# Tuning a minibinder against an FHA domain

An arginine stands out on a strand of the target, its positive charge set beside a phenylalanine and a leucine, with acidic loops nearby. The target is an FHA domain-containing protein from Actinomycetota, possibly just one domain of it, and the binder is a helical miniprotein of 90 residues. Every structure and every shift in binding described here comes from computation, not from measurement.

Target sequence: MEQEDGQRDLTRTINMGSLRPVSDQLSLLLDKTSQEERDVINALGEGSAMLISLSGPGKGARFLINSDRTVIGRAVESDIFLDDVTVSRKHAEVIRSGKSYSFKDSGSLNGTYLDGKISEQGQLHDGSELHIGKYRLHFFIGGRVRG

Starting binder: SFKEFLAKFKNAIKKAFKKGVGKKKRAEEAKQYQDAKIGFEQFKVKINAEAKAKGKGALSEAEVYEKFQKTELFKKAKKLLEKLEKENNQ

This is the structural model for those sequences.
């Protein structure tokens, strides 16, 4: 049901989400998932995480993060292989340090966006969005109890 | 071991990529590789949670892998690996 007639405004949607507690934003993201996707996300153990595409051209792609360094790129050797000409061969890395996760852009041509903002690096939390090429990848930490 | 299985799978995909196989086929192969990897992790979490609920210790990776080999997910991944290895040797 459209709240505002004639407006297609992702910025307004993001703004409304930004006005909610973080747990509400994560809940709304999880509501977009299928039961199968939720089962996959919720079954992750501690020490693991996942990037998953929930919408757009790459929808359905999902990638386990279970090491201290995970390379993302268009090179087939990448730990997370993104078949997209706008993705650099070595585009970004996800870094696990203890129970914390971060990403670092590896000098990519087109950049890495964290929650809609181009970023060289940043912390990754449950529900964070990494946008790389055509892929909008949502980050989920294992060992969490979610609804 | 499952690690050895995954290494074979990734190497088979890499070899097929260098032979210039179509992009859609490589994308599907990469997806199947990730699904197997994720599936094993999920299976491991599930089976160890069941063991803990019965007052037993965690199963070794080898024990988990033996049980995982009976799943349809693993059988699907194994069939794809065998197909890739056959095609790569032609």
């Amino acid at each position: 049901m459209e709240q505002e007639d004639g407006q297609r405004d992702l910025t307004r949607t993001i703004n409304m989400g930004s006005l909610r507690p973080v747990s509400d934003q994560l809940s709304l993201l999880l509501d977009k998932t299928s039961q199968e996707e939720r089962d996959v996300i919720n079954a992750l153990g501690e020490g693991s995480a996942m990037l998953i595409s929930l919408s757009g051209p790459g929808k359905g792609a999902r990638f386990l993060i279970n090491s201290d360094r995970t390379v993302i790129g268009r090179a087939v050797e990448s730990d997370i292989f993104l078949d997209d000409v706008t993705v650099s061969r070595k585009h970004a890395e996800v870094i696990r340090s203890g129970k914390s996760y971060s990403f670092k852009d590896s000098g990519s041509l087109n950049g890495t966006y964290l929650d809609g903002k181009i970023s060289e690096q940043g912390q990754l939390h449950d529900g964070s969005e990494l946008h790389i090429g055509k892929y909008r990848l949502h980050f989920f930490i294992g060992g969490r109890v979610r609804g | 071991s499952f690690k050895e299985f995954l290494a074979k799978f990734k190497n088979a995909i890499k070899k097929a990529f260098k032979k210039g196989v179509g992009k859609k086929k490589r994308a599907e192969e990469a997806k199947q590789y990730q699904d197997a990897k994720i599936g094993f992790e999920q299976f491991k979490v599930k089976i160890n949670a069941e063991a803990k609920a019965k007052g037993k210790g965690a199963l070794s990776e080898a024990e988990v892998y033996e049980k995982f080999q009976k799943t349809e997910l693993f059988k699907k991944a194994k069939k794809l690996l065998e197909k890739l290895e056959k095609e790569n040797n032609q």

That arginine is the target's R62. The binder's helix 2 lies across it and reaches V40 and A43 on a target helix, while helix 1 meets the target loop from V76 to D79. Each candidate makes changes to the template, meaning the best binder so far, and is compared with it.

## 1. K14L and I38P

The binder's K14 rests against target V76 and E77, and I38 against target M50, R62, F63 and L64. What do leucine and proline do in their places?

Prediction: The changes are strongly deleterious, and no reliable complex emerges. Proline lacks a backbone NH and probably disrupts helix 2, though losing K14 may also matter.

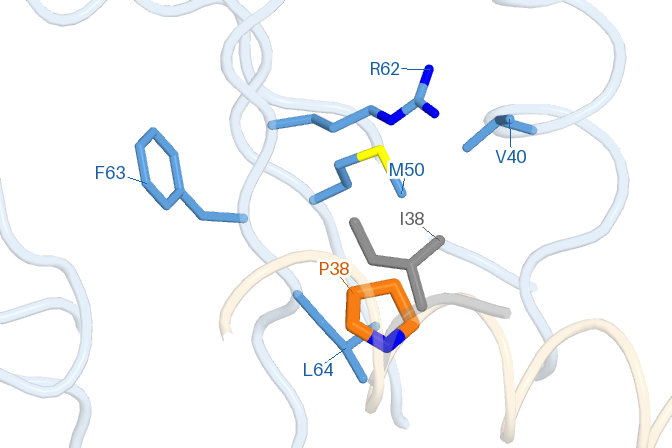
I38P, overlaid on the template's pose near target M50, R62, F63 and L64, with the old side chain gray, the new one orange and target residues blue. The close-ups each come from a single predicted structure, whose polar contacts are dashed; the text follows the consensus of the predictions, so the two can differ.

## 2. I13E, A27V, D35E and E41D

In the binder, I13 grazes target V76 and A27 has no lasting contact. D35 forms a salt bridge with target R62, while E41 hydrogen-bonds to target S48 and leans on L64. How do four changes together fare?

Prediction: The effect is large and negative, with the binder's placement uncertain. A charge at hydrophobic position 13 or a longer acid at 35 could be responsible, but nothing separates the four.

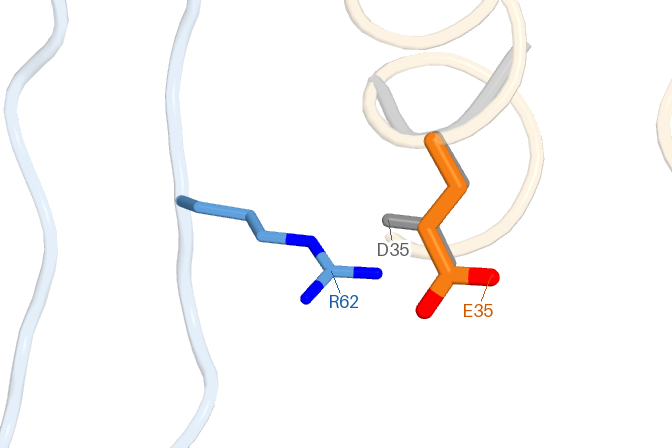
D35E beside target R62, overlaid on the template's pose.

## 3. I38D and Q42S

Binder I38 covers the target's M50 and R62 to L64, and Q42 touches target V40 and A43. Do small polar side chains suit these spots?

Prediction: The pair is strongly deleterious, leaving no trustworthy pose. Both changes remove carbon from a largely nonpolar surface, and burying aspartate would likely be costly.

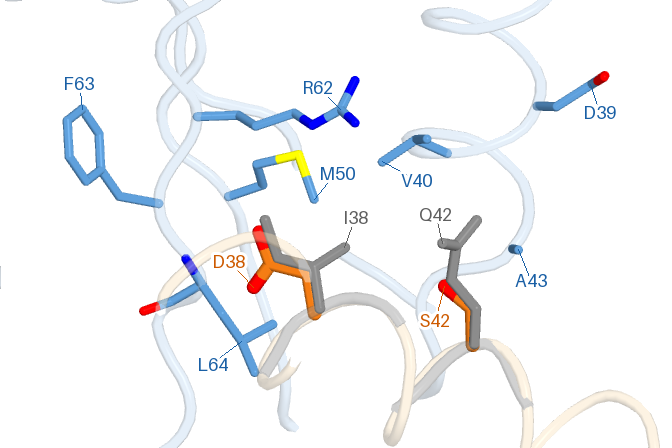
I38D and Q42S, overlaid on the template's pose near target V40, A43, R62 and L64.

## 4. K23F and I38K

Binder K23 only brushes target D83, while I38 lies against target R62 and its nonpolar neighbors. What if one gives up a charge and the other gains one?

Prediction: A large negative effect follows, without a dependable binding mode. K38 would put a positive charge beside target R62, a plausible cause, although K23F cannot be excluded.

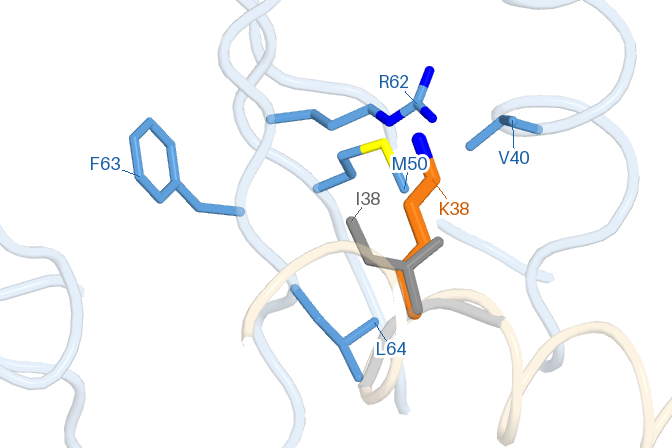
I38K near target M50, R62, F63 and L64, overlaid on the template's pose.

## 5. K37M and E41Q

Binder K37 and E41 both touch target L64, and E41 also hydrogen-bonds to target S48. What comes of making both uncharged?

Prediction: The effect is negative. M37 still touches L64, whereas Q41 keeps only the bond to S48. Binder I38 loses target F63 and L64, and binder K10 loses its hydrogen bond to the target's E77 backbone. Looser packing around L64 may explain the decline.

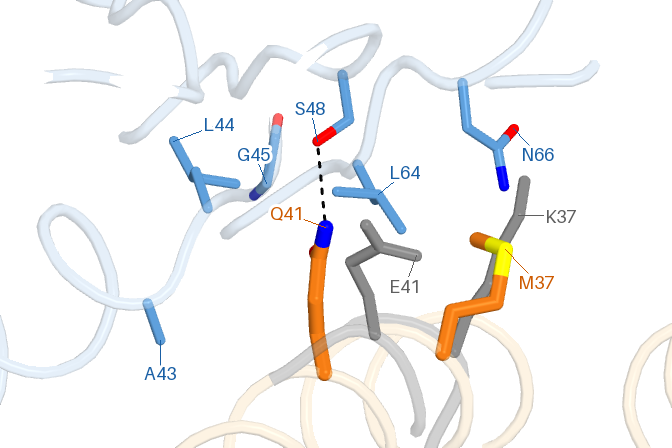
E41Q and K37M near target S48, L64 and N66.

## 6. K14N and F17Q

On helix 1, K14 meets target V76 and E77, and F17 also meets V76. Can amides do the same work?

Prediction: Together they are strongly deleterious, and no clear pose results. Replacing the lysine's long stem and the aromatic ring probably leaves too little nonpolar surface facing this loop.

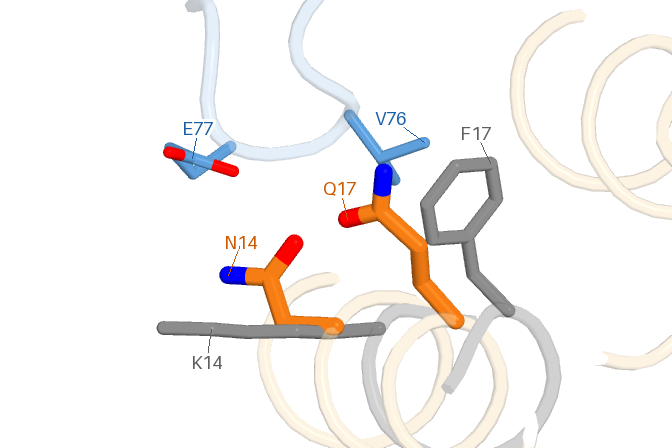
K14N and F17Q with target V76 and E77.

## 7. K31S and Q42F

Binder K31 sits near the like charge of target R62, and Q42 touches target V40 and A43. How do a serine and a phenylalanine compare?

Prediction: This candidate is deleterious. S31 removes the repulsion but makes no lasting contact. F42 touches A43 without V40, and binder I38 loses target F63. The ring may fit this patch poorly.

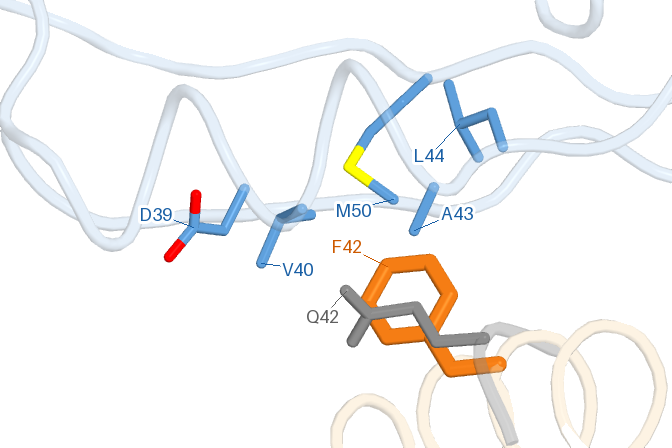
Q42F near target V40, A43 and L44.

## 8. E41D and Q42I

Binder E41 engages target S48 and L64, next to Q42 on target V40 and A43. What happens with a shorter acid and a branched hydrocarbon?

Prediction: The pair is strongly beneficial and gives the new template. Both positions keep their partners, although binder I38 loses target M50 and F63. The gain may come from better-matched chemistry, since isoleucine can cover valine and alanine without burying a polar amide.

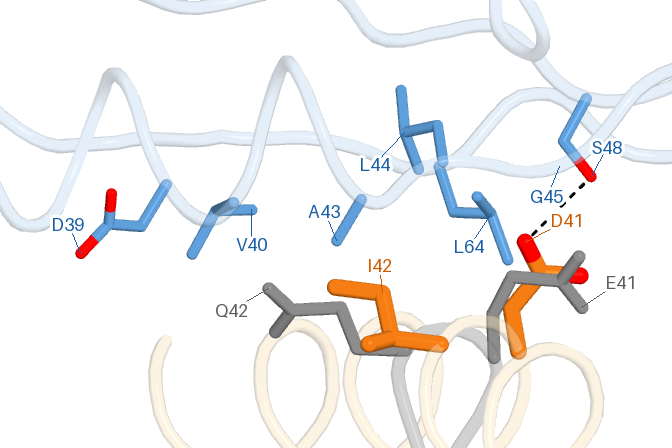
E41D and Q42I near target V40, A43, S48 and L64.

## 9. K46R and E72K

Neither K46 on the binder's helix 2 nor E72 on helix 4 has a lasting target contact. Does changing them matter?

Prediction: The effect is positive, and both changes carry forward. Neither new residue engages the target. Elsewhere, binder K23 hydrogen-bonds to the backbone of target D83, binder R26 forms a salt bridge with D83, and I38 regains target M50, while K10 loses its bond to target E77. How the changes would cause this is unclear.

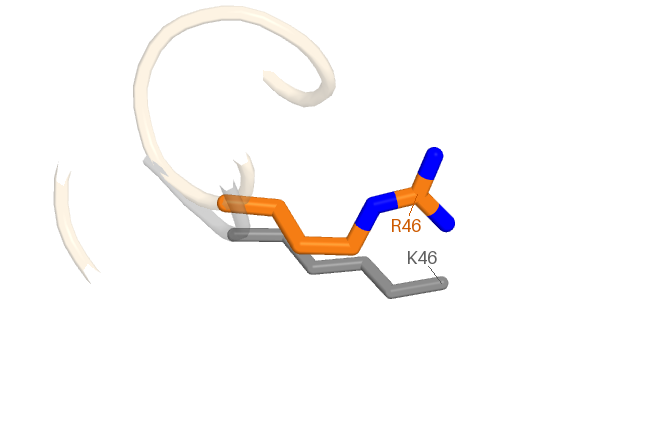
K46R, with no target residue close enough to be drawn.

## 10. F17W and I42N

Binder F17 now touches target V76 and F81, and I42 covers target V40 and A43. How do a larger ring and a small amide fare?

Prediction: They are strongly deleterious, with no convincing complex. Tryptophan may crowd the loop, and asparagine gives up the nonpolar match at 42.

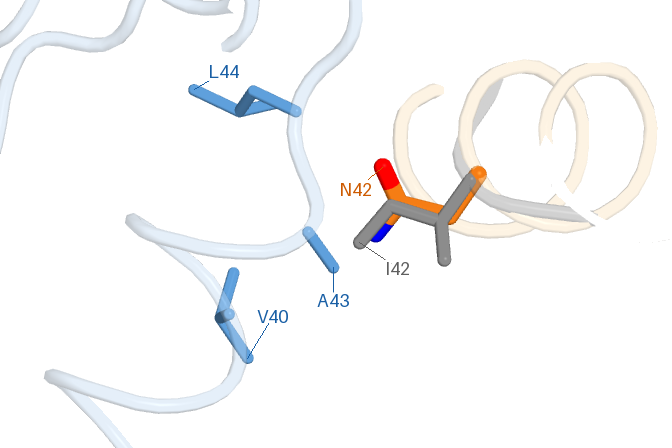
I42N, overlaid on the template's pose near target V40, A43 and L44.

## 11. K10Q, K14R, K37M and I38Y

Binder K10 hydrogen-bonds to the target's S78 backbone and K14 touches target V76. K37 and I38 share target L64, with I38 also reaching M50 and R62. What follows from changing both helices at once?

Prediction: The effect is large and negative, and the pose is unresolved. Tyrosine may be too bulky at 38, but any of the four could contribute.

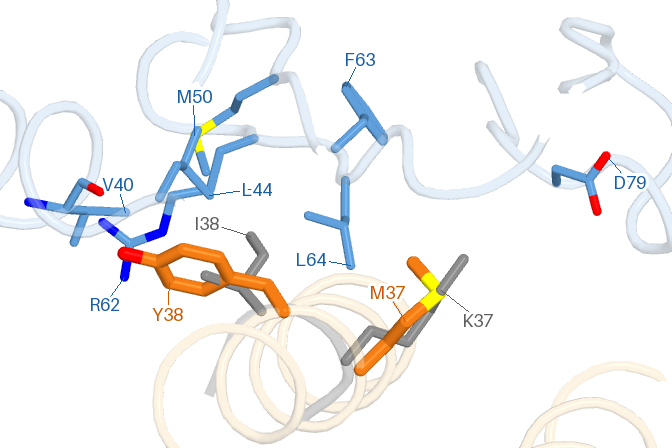
I38Y and K37M, overlaid on the template's pose near target M50, R62, F63 and L64.

## 12. K10Y and D35E

Binder K10 bonds to the backbone of target S78, and D35 pairs with target R62. Can tyrosine and glutamate take over?

Prediction: The changes are strongly deleterious, yielding no reliable placement. Tyrosine removes a positive charge beside an acidic loop. D35E also appeared in candidate 2, so the length of this acid may matter.

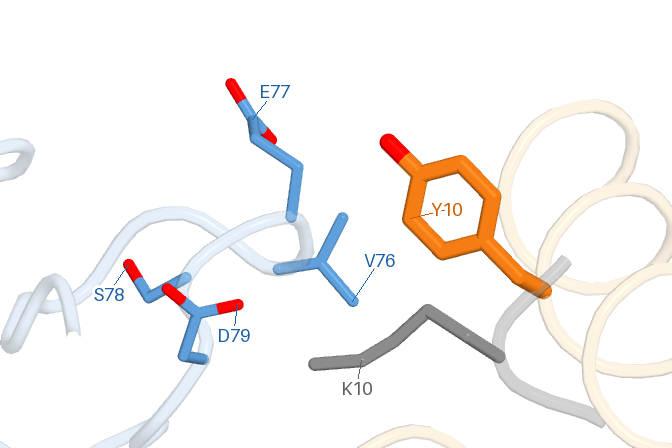
K10Y beside target V76, E77, S78 and D79.

## 13. F17V, K31Q, F43A and E82D

Binder F17 touches target V76 and F81, and K31 remains near the positive charge of target R62. Binder F43 and E82 have no lasting target contacts. What does this combination do?

Prediction: It is beneficial, and all four changes enter the template. V17 keeps F81 alone. Q31 nestles against target A61 and R62 and hydrogen-bonds to the R62 backbone, while positions 43 and 82 stay out of the interface. Binder K23 loses its bond to target D83, and I38 loses target M50. Trading repulsion for a hydrogen bond is a plausible reason for the gain, though K31Q is never tested alone.

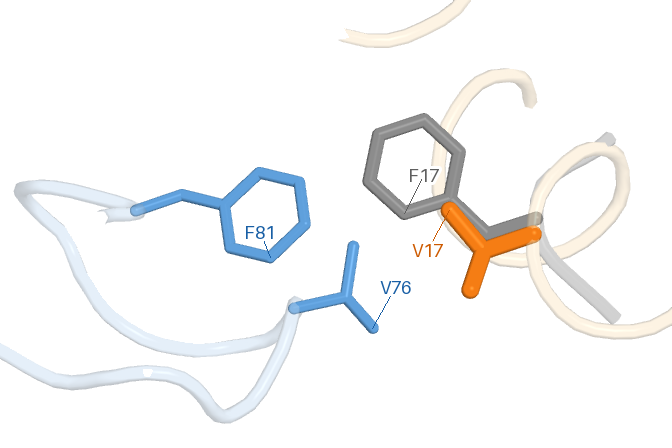
F17V near target V76 and F81, with the earlier binder overlaid on the candidate's pose.

## 14. K14R and I38P

Binder K14 lies on target V76 and E77, and I38 on target R62 and L64. How does this template take arginine and proline?

Prediction: The effect is strongly negative, with no credible pose. As in candidate 1, proline probably distorts helix 2, and the change at 14 may add to the cost.

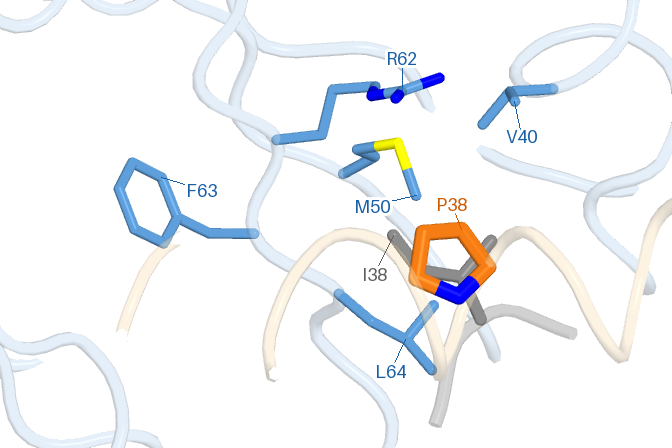
I38P near target M50, R62, F63 and L64.

## 15. K14R and D35L

Binder K14 touches target V76 and E77, and D35 makes the salt bridge to target R62. What if arginine is paired with leucine?

Prediction: The pair is strongly deleterious. R14 keeps only V76, and L35 touches R62 but cannot balance its charge. Binder Q31 stops packing against R62, and binder K23 and R26 let go of target D83. The lost salt bridges are a likely cause, though every candidate with K14R has fared poorly.

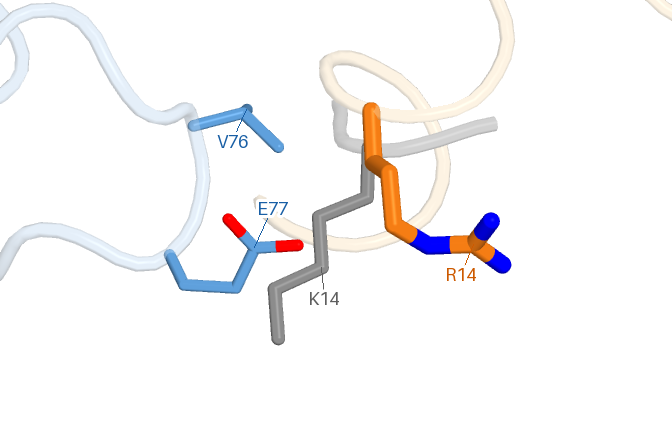
K14R beside target V76 and E77.

## 16. D41E and L73G

Binder D41 hydrogen-bonds to target S48 and touches L64, while L73 on helix 4 has no lasting target contact. What do the original glutamate and a glycine bring?

Prediction: The result is about neutral, so the template stays. E41 keeps the same partners and adds packing against S48, and G73 stays clear of the target. Either acid seems to serve, which suggests that Q42I drove the gain in candidate 8.

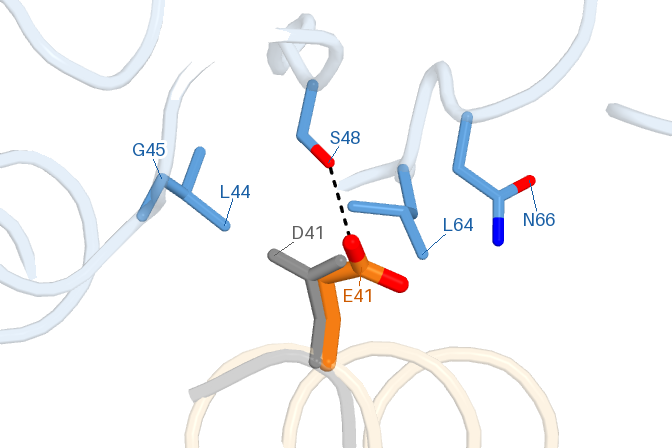
D41E near target S48, L64 and N66.

## 17. V17L and I38V

Binder V17 touches target F81, and I38 touches target R62 and L64. What does adding a carbon to one and taking a carbon from the other do?

Prediction: The effect is large and negative. L17 touches target V76 instead of F81, and V38 keeps only L64. Binder Q31 no longer packs against R62, and K23 and R26 lose target D83. Small differences in shape may be enough to shift the whole interface.

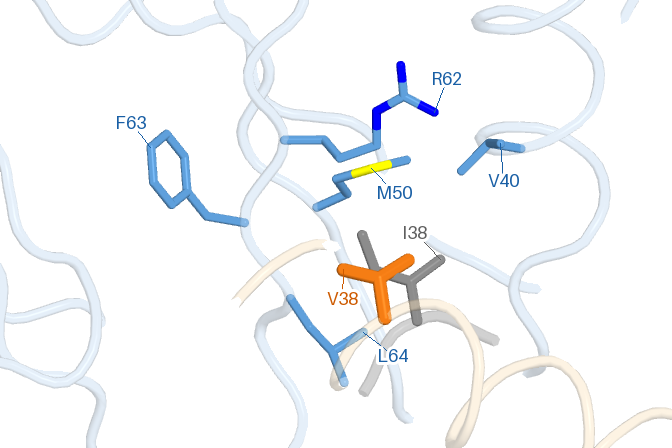
I38V near target M50, R62, F63 and L64.

## 18. R46K and K72E

Binder R46 and K72 have no lasting target contacts. What happens when both return to their starting identities?

Prediction: The reversal is roughly neutral, and the template is kept. Neither restored residue engages the target. This casts doubt on the gain in candidate 9, or at least suggests that it no longer depends on these positions.

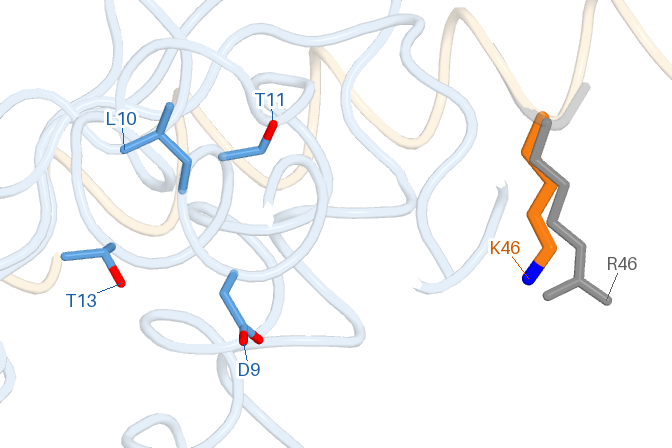
R46K near target D9, L10, T11 and T13.

## What this target wants

The best design is candidate 13, carrying F17V, K31Q, E41D, Q42I, F43A, K46R, E72K and E82D. Its predicted binding is far better than that of the starting binder, and its interface is modelled with confidence.

Final binder: SFKEFLAKFKNAIKKAVKKGVGKKKRAEEAQQYQDAKIGFDIAKVRINAEAKAKGKGALSEAEVYEKFQKTKLFKKAKKLLDKLEKENNQ

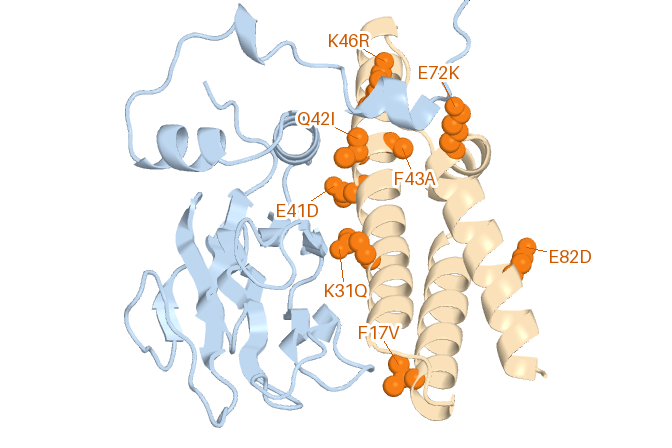
The final complex, with the target pale blue, the binder pale orange and the side chains that differ from the start as orange spheres.

The predictions favor a closely fitted nonpolar face on helix 2, with I38 against target R62 and L64, I42 on target V40 and A43, and K37 alongside L64. Around it, they favor the short acid D35 to pair with target R62, neutral Q31 to bond to that arginine's backbone, and either acid at 41 for target S48. Binder Q34, never varied, touches target F63 and bonds to the backbone of L64 and D79.

Toward the target's acidic loops, the favored designs keep K10 and K14 at V76 to S78, and K23 and R26 at D83. Position 17 does well with valine or phenylalanine against target F81.

The predictions argue against proline, charge or a different size at 38, against serine, asparagine or phenylalanine at 42, and against replacing K10, K14 or D35. Because every candidate combines changes, these preferences for single positions remain inferences.